Changes to a minibinder against a Treponema polymer-forming cytoskeletal protein

The target is a polymer-forming cytoskeletal protein from Treponema, and the sequence used may be one domain of it. The site lies in its C-terminal portion and comprises two strands, the loop between them, and a partly helical tail.

Target sequence: MKKSNKNKEKNVTVLGKETVFDGVMKFSETLQIDGKFNGAIDSQGALIISKTADCRVQYVKAASIVVEGAVAGSLSAVDKVDLKPQSSVRGDITAGRIRIADNVSFEGSVKMIRNSGFTEKNLFSISSGQLKEQLTRQ

Starting minibinder, 65 residues: ENYSVPIIKDPKTGIITVKYEGEIYRYQLKEPGSIAYFRTEDFVLIMRKDKDGVNILMVLPEDLQ

Predicted starting complex, target first:
Amino acid sequence: MKKSNKNKEKNVTVLGKETVFDGVMKFSETLQIDGKFNGAIDSQGALIISKTADCRVQYVKAASIVVEGAVAGSLSAVDKVDLKPQSSVRGDITAGRIRIADNVSFEGSVKMIRNSGFTEKNLFSISSGQLKEQLTRQ
Amino acid sequence: ENYSVPIIKDPKTGIITVKYEGEIYRYQLKEPGSIAYFRTEDFVLIMRKDKDGVNILMVLPEDLQ
């Protein structure tokens, strides 16, 4: 069975800087939050929490999550969570892959979605690369 | 079957601290392409430095055979 992955529709919904939203939001395409959000997000699409945003969530579920601003709560992404510079995350992250840029404040637990089919480029690169030292425990 | 691992990343030094079973493990990856592994009996965290960040992936030990 061939899967469909046409996700380049450029429909982006933006909750602007002056928006204060309380509740549960469901969306299927890209949502960008520039304002304050309290509640939960349940989506099959992409979520962008921009630099001006302040989100407090019981949970976020999305295909991918990009964080440029501040988030407190649980983040769950089937594919990727990407923490951009100067972002702040407090809470748990569940994801297939996590990227944490330099200058990011992250405190919480990471729970990886089991993916025996992980991204093939990462595994192949690792197998051709080299084992690195592990700093001593302390 | 997901594994929860507390992680802290220091924004100034870039040091990644992994807390597991009461122990603390620190990793500093400065050069792009550098890779570090946190290995347990049940899972492996793979940390790869790229130009301006760290990618983290969890796999099963058998996936690294």

All structures and binding outcomes here are computed from predicted interfaces, and none is measured. Each candidate is made from the running best and compared with it. Changes always refer to the binder, and target residues are identified as such.

1. Y37K leaves predicted binding about the same. Y37, on binder strand 4, only grazes target I126, Q130 and K132 in the tail, and lysine finds no lasting partner. The ring appears to have little to lose in this pose, and the starting design remains the running best.

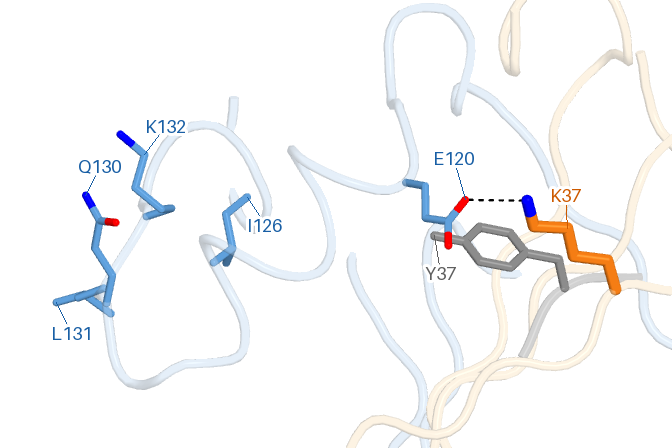
Y37K with target E120, I126, Q130, L131 and K132, showing the old side chain in gray, the new one in orange and target residues in blue. Only one of the repeated predictions is pictured each time, with dashes for its possible hydrogen bonds; only those that persist from model to model count as bonds in the text.

2. I7L + F38M is expected to enhance affinity. On strand 1, leucine keeps isoleucine's packing against target F106 and V110 and its backbone hydrogen bond with target G108. Position 38 on strand 4 has no stable target contact before or after, while binder I56 gains contact with target I100. Leucine may fit the hydrophobic patch better, or methionine may act through the fold, but their effects cannot be separated. Both are carried forward.

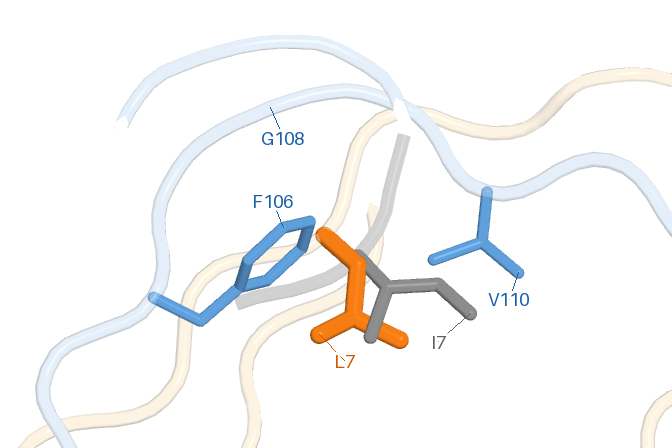
I7L beside target F106, G108 and V110.

3. With R48E, predicted affinity is essentially unchanged. Both side chains on strand 5 merely brush target I126, which may explain why reversing the charge is tolerated. The pose shifts, adding contacts around target M112 to R114 and losing others at target S105 and F106. The change is not kept.

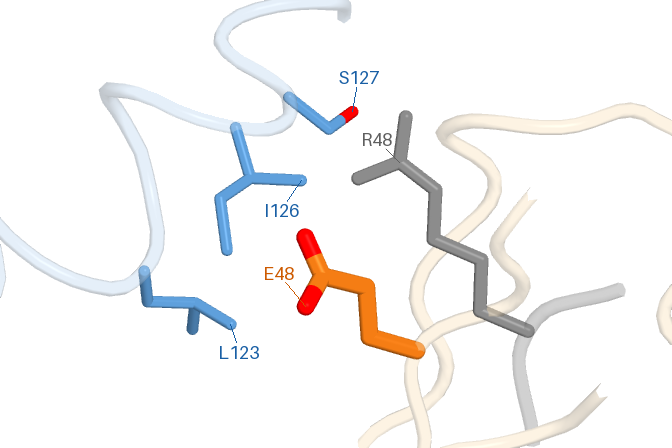
R48E near target L123, I126 and S127.

4. V5T + I56L gives weaker predicted binding. Position 5 on strand 1 keeps its backbone pairing with target V110. Position 56 on strand 6 keeps its pairing with target I98, and leucine packs against that residue as well as target I100. These contacts do not explain the loss. Threonine's polarity or leucine's lower strand preference could contribute, and both changes are dropped.

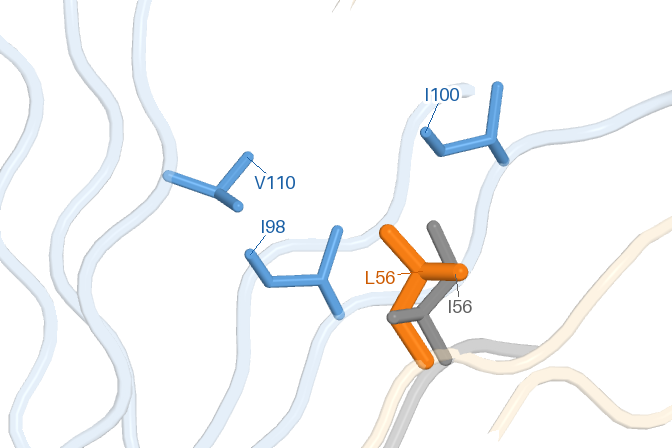
I56L among target I98, I100 and V110.

5. The G14N + A36G candidate is expected to be a stronger binder. G14 on strand 2 has no lasting target contact, whereas asparagine rests against target D102 and hydrogen bonds to the backbone of target N103. Position 36 on strand 4 stays out of contact. Binder K9 and Y37 also gain hydrogen bonds to the backbones of target V104 and Q134, respectively. An amide plausibly suits the polar target loop, although its contribution is not isolated. The pair enters the running best.

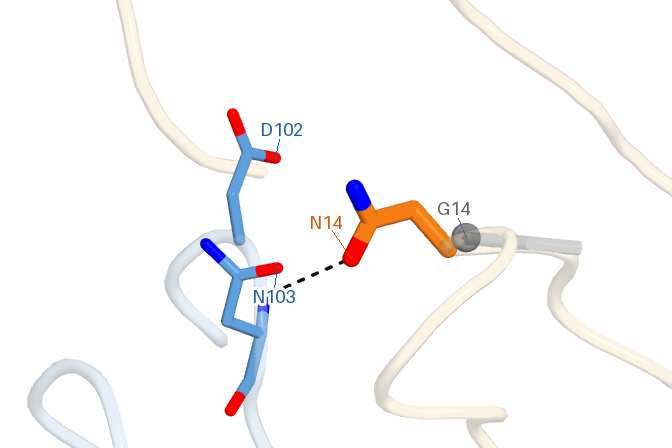
G14N next to target D102 and N103.

6. M58Q has no clear effect on predicted affinity. Methionine and glutamine on strand 6 both lie against target M112, suggesting that a flexible side chain of similar length can serve here despite a polar tip. M58 is retained.

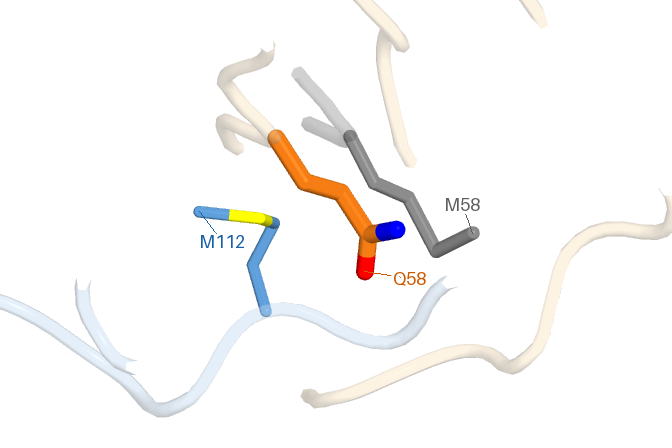
M58Q with target M112.

7. Y3E + L57V is level with the running best by the score. Position 3 on strand 1 only skims target V110 to M112 with either residue. On strand 6, the shorter valine exchanges leucine's packing against target L123 and F124 for contact with target E120. That exchange appears tolerable in this combination, but neither change is adopted.

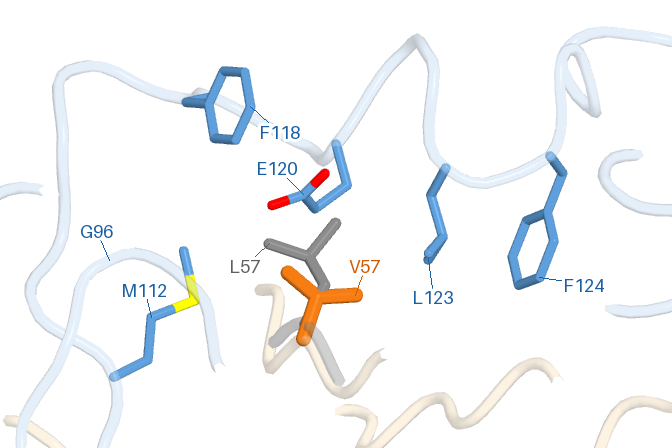
L57V with target G96, M112, F118, E120, L123 and F124.

8. After D52T, predicted binding is much as before. The aspartate, in the loop leading to strand 6, forms a salt bridge with target R99. Threonine substitutes a hydrogen bond and preserves the backbone pairing with target D102. A neutral polar group thus seems sufficient, perhaps because binder D50 also supplies a countercharge. D52 stays.

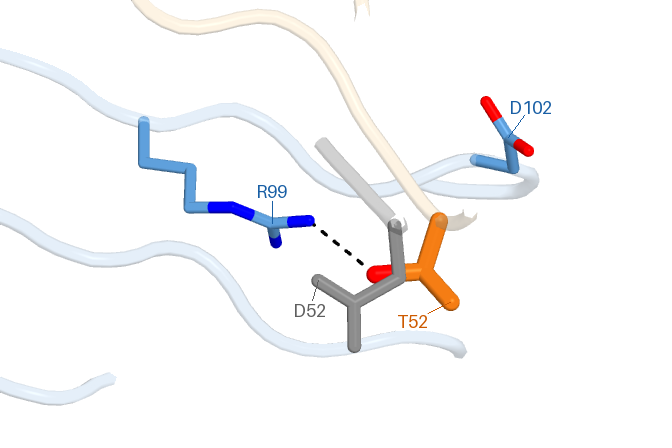
D52T alongside target R99 and D102.

9. P11Q + G53L is expected to reduce affinity. Glutamine keeps the loop proline's contacts with target N103 to S105 and adds hydrogen bonds to target Q86 and the target N103 backbone. Leucine on strand 6 packs against target R99 and A101, which glycine hardly reaches. However, the pose shifts, separating binder S4 from target K111 and binder Y37 from target Q134. Proline or glycine may support a backbone shape worth more than the added contacts. Both original residues remain.

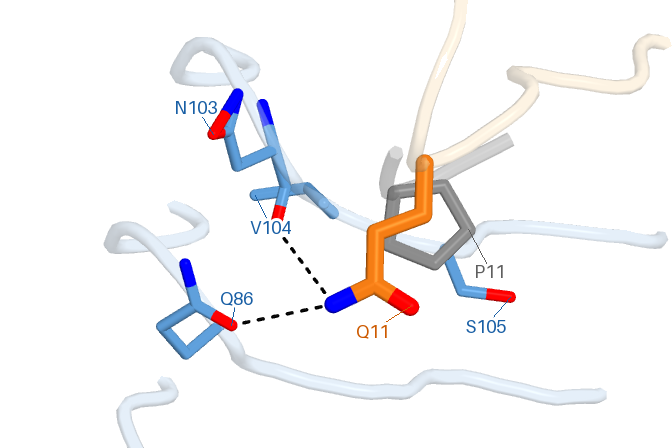
P11Q with target Q86, N103, V104 and S105.

10. Y37F + N55Q yields similar predicted affinity. Without its hydroxyl, residue 37 loses the hydrogen bond and packing with target Q134 but still meets target L135. Glutamine on strand 6 keeps asparagine's contact with target R99 and also reaches target F124. The effects may be small or may cancel, and the pair is not kept.

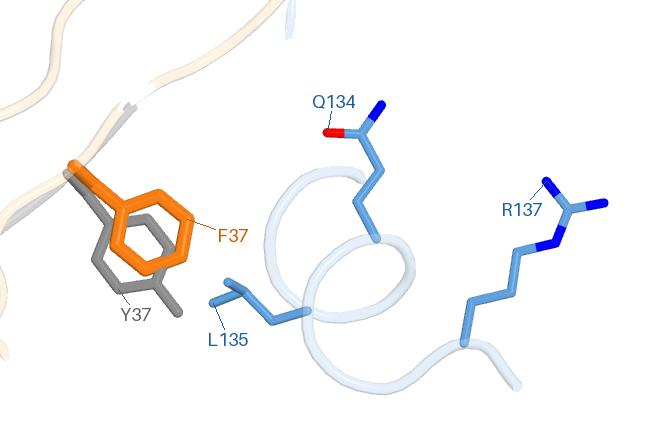
Y37F near target Q134, L135 and R137.

11. With K9D, predicted affinity is lower. K9 on strand 1 lies against target I100 and F106 and hydrogen bonds to the backbones of target A101 and V104. Aspartate retains only the target I100 contact and the backbone pairing with target F106. A short, negative side chain is probably ill suited to nonpolar residues bordered by backbone carbonyls and target D102. K9 is retained.

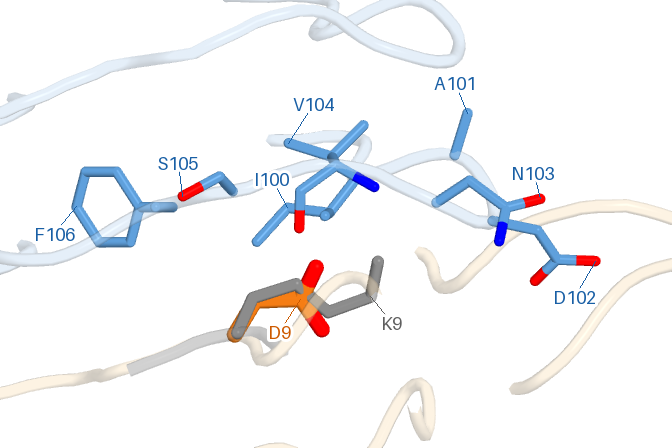
K9D with the target segment from I100 to F106.

12. With K9F, predicted affinity is about equal to that of the running best. Phenylalanine also gives up lysine's side-chain hydrogen bonds, but it packs against target I100 and V104 and keeps the backbone pairing with target F106. This suggests that nonpolar bulk can stand in for those bonds, and that aspartate suffers from its charge or short reach. The change is not carried forward.

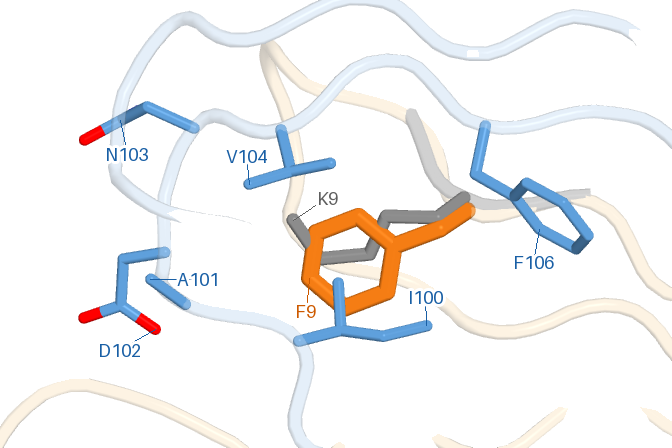
K9F with target I100 to V104 and F106.

13. I56V makes little difference to predicted binding. Valine preserves the backbone hydrogen bond with target I98 and packs against both target I98 and I100. Like isoleucine, it is hydrophobic and beta-branched, which probably suits this paired strand. The running best keeps I56.

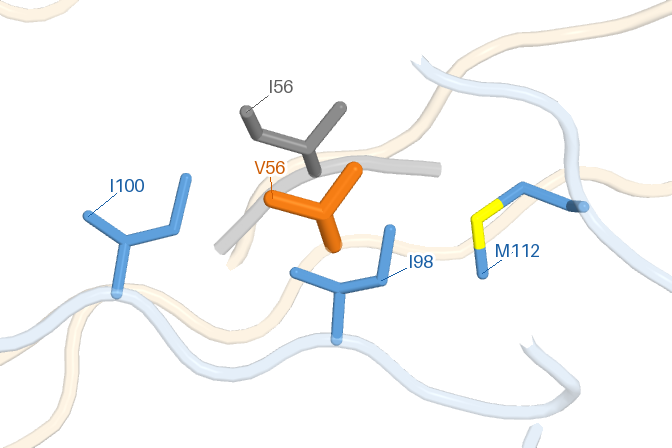
I56V among target I98, I100 and M112.

14. The D52N + I56Y candidate is expected to be a far weaker binder. Residue 52 loses its salt bridge with target R99 and its backbone bond with target D102. Residue 56 leaves target I98 and I100 to lie against target R99, and in the shifted pose binder D50 loses its salt bridge too. Since D52T tolerates loss of the charge, the bulky tyrosine is the likelier cause of the disrupted pairing, though it is not tested alone. Neither change is kept.

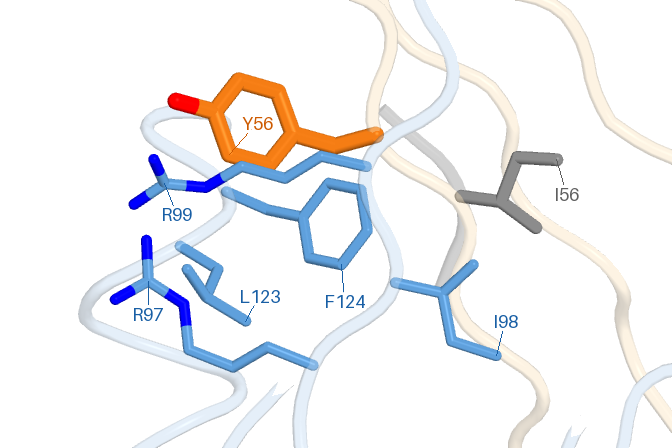
I56Y with target R97, I98, R99, L123 and F124, with the old binder laid onto the new pose.

15. K49W + L57K is inferior by the score. Tryptophan on strand 5 forfeits the salt bridge with target D102 and finds no stable replacement. Lysine at 57 gains a salt bridge with target E120 and still touches target L123, but no longer target F124. The pose also shifts. Either the lost charge pair or a new charge beside nonpolar residues could be responsible, and both changes are discarded.

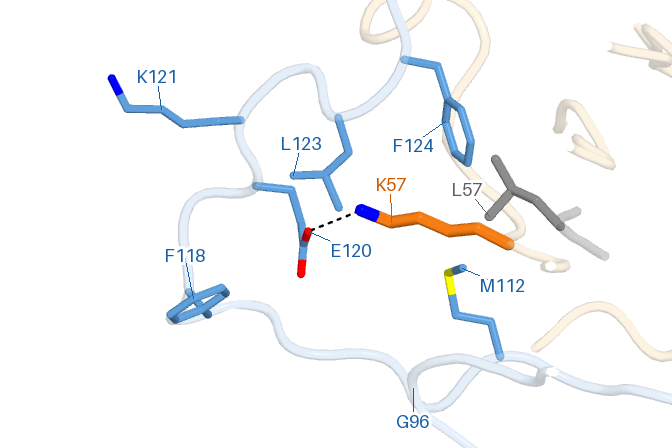
L57K with target G96, M112, F118, E120, K121, L123 and F124.

16. For N14K + R48K, predicted binding is much weaker. Lysine at 14 trades the hydrogen bond to the target N103 backbone for a salt bridge with target D102. R48, which in the running best packs against target F124 and bonds to its backbone, becomes a lysine that keeps the packing but bonds to the target L123 backbone. Binder K9 also loses its bond to target V104 and its packing against target F106. Altered hydrogen-bond geometry may matter, but these modest rearrangements do not fully explain so large a loss. The pair is dropped.

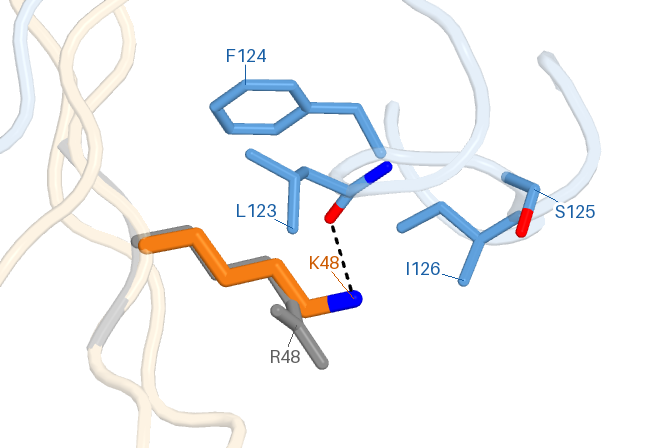
R48K beside target L123, F124, S125 and I126.

17. P6F gives higher predicted affinity. Proline on strand 1 scarcely meets target G108 and S109, whereas phenylalanine lies against target E107 and G108. Glycine has no side chain, so it plausibly leaves room for a ring over the target strand. Removing proline may also make the binder strand more regular. This single change joins the running best.

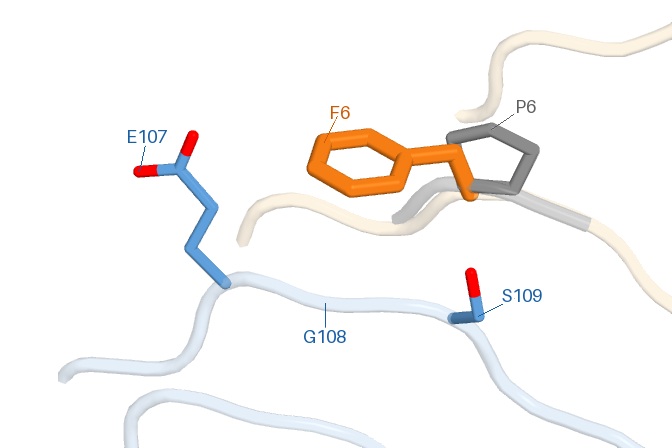
P6F next to target E107, G108 and S109.

18. I46V + L60R leaves predicted affinity roughly where it is. I46 on strand 5 lightly touches target F124 and L131, while valine packs against target L135. Loop residue 60 goes from no stable contact to lying against target R114, where repulsion between the two arginines may offset the added packing. Neither change is adopted.

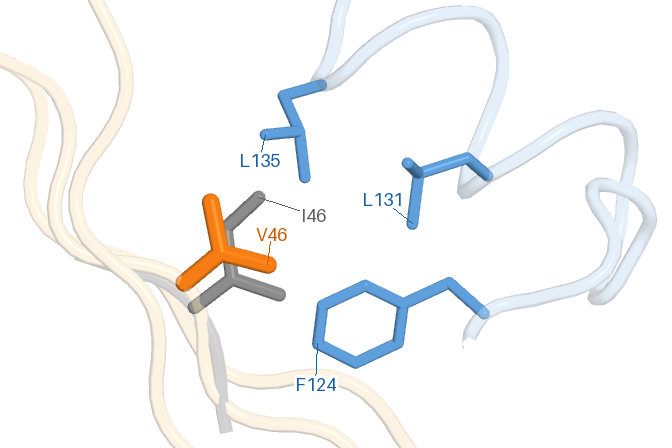
I46V with target F124, L131 and L135.

19. S4T + F6P is expected to reduce affinity. On strand 1, threonine loses serine's packing against target K111, and the restored proline gives up the ring's packing against target E107 and G108. Reversing the favorable P6F change could account for the decline, so the effect of S4T is uncertain. The running best stands.

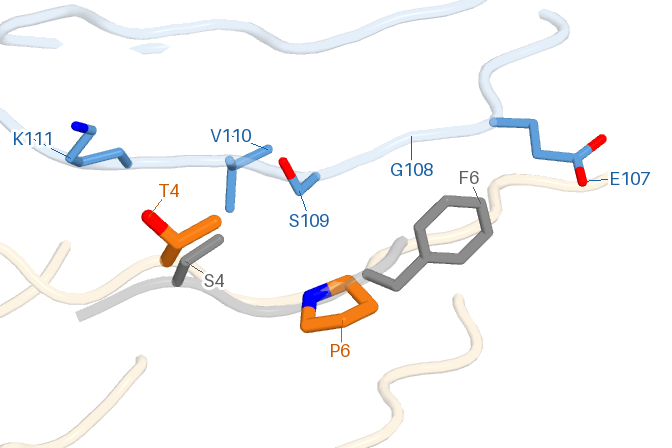
F6P and S4T with the target segment from E107 to K111.

The overall best is candidate 17, which carries P6F + I7L + G14N + A36G + F38M. Its predicted binding is far stronger than that of the starting design, and its interface is modelled with confidence.

Final sequence: ENYSVFLIKDPKTNIITVKYEGEIYRYQLKEPGSIGYMRTEDFVLIMRKDKDGVNILMVLPEDLQ

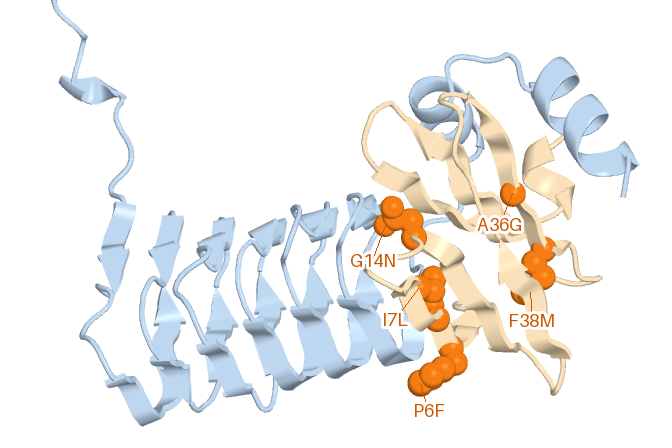
The final complex, with the target in pale blue, the binder in pale orange and the side chains that differ from the start as orange spheres.

The predictions favor a binder that pairs with both target strands. Binder V5, L7 and K9 bond to the backbones of target V110, G108 and F106, while binder D52, V54 and I56 bond to those of target D102, I100 and I98. Along these edges, phenylalanine is preferred to proline at 6, the only gain traced to a single change. The models also favor an aliphatic residue at 7, a side chain with nonpolar reach such as lysine or phenylalanine at 9, and isoleucine or valine at 56.

Around the target loop, the favored arrangement is polar. Binder N14 bonds to the target N103 backbone, binder K49 pairs with target D102, and binder D50 and D52 face target R99, with threonine tolerated at 52. The target tail meets binder Y37, V44, R48, L57 and L64, and several changes on that side leave predicted binding unaltered.

The predictions argue most directly against proline at 6 and aspartate at 9. Paired changes also suggest caution with tyrosine or leucine at 56, replacing P11 and G53, combining K49W with L57K, and placing lysines at 14 and 48. A new salt bridge or hydrogen bond does not ensure higher predicted affinity, particularly when existing contacts are displaced.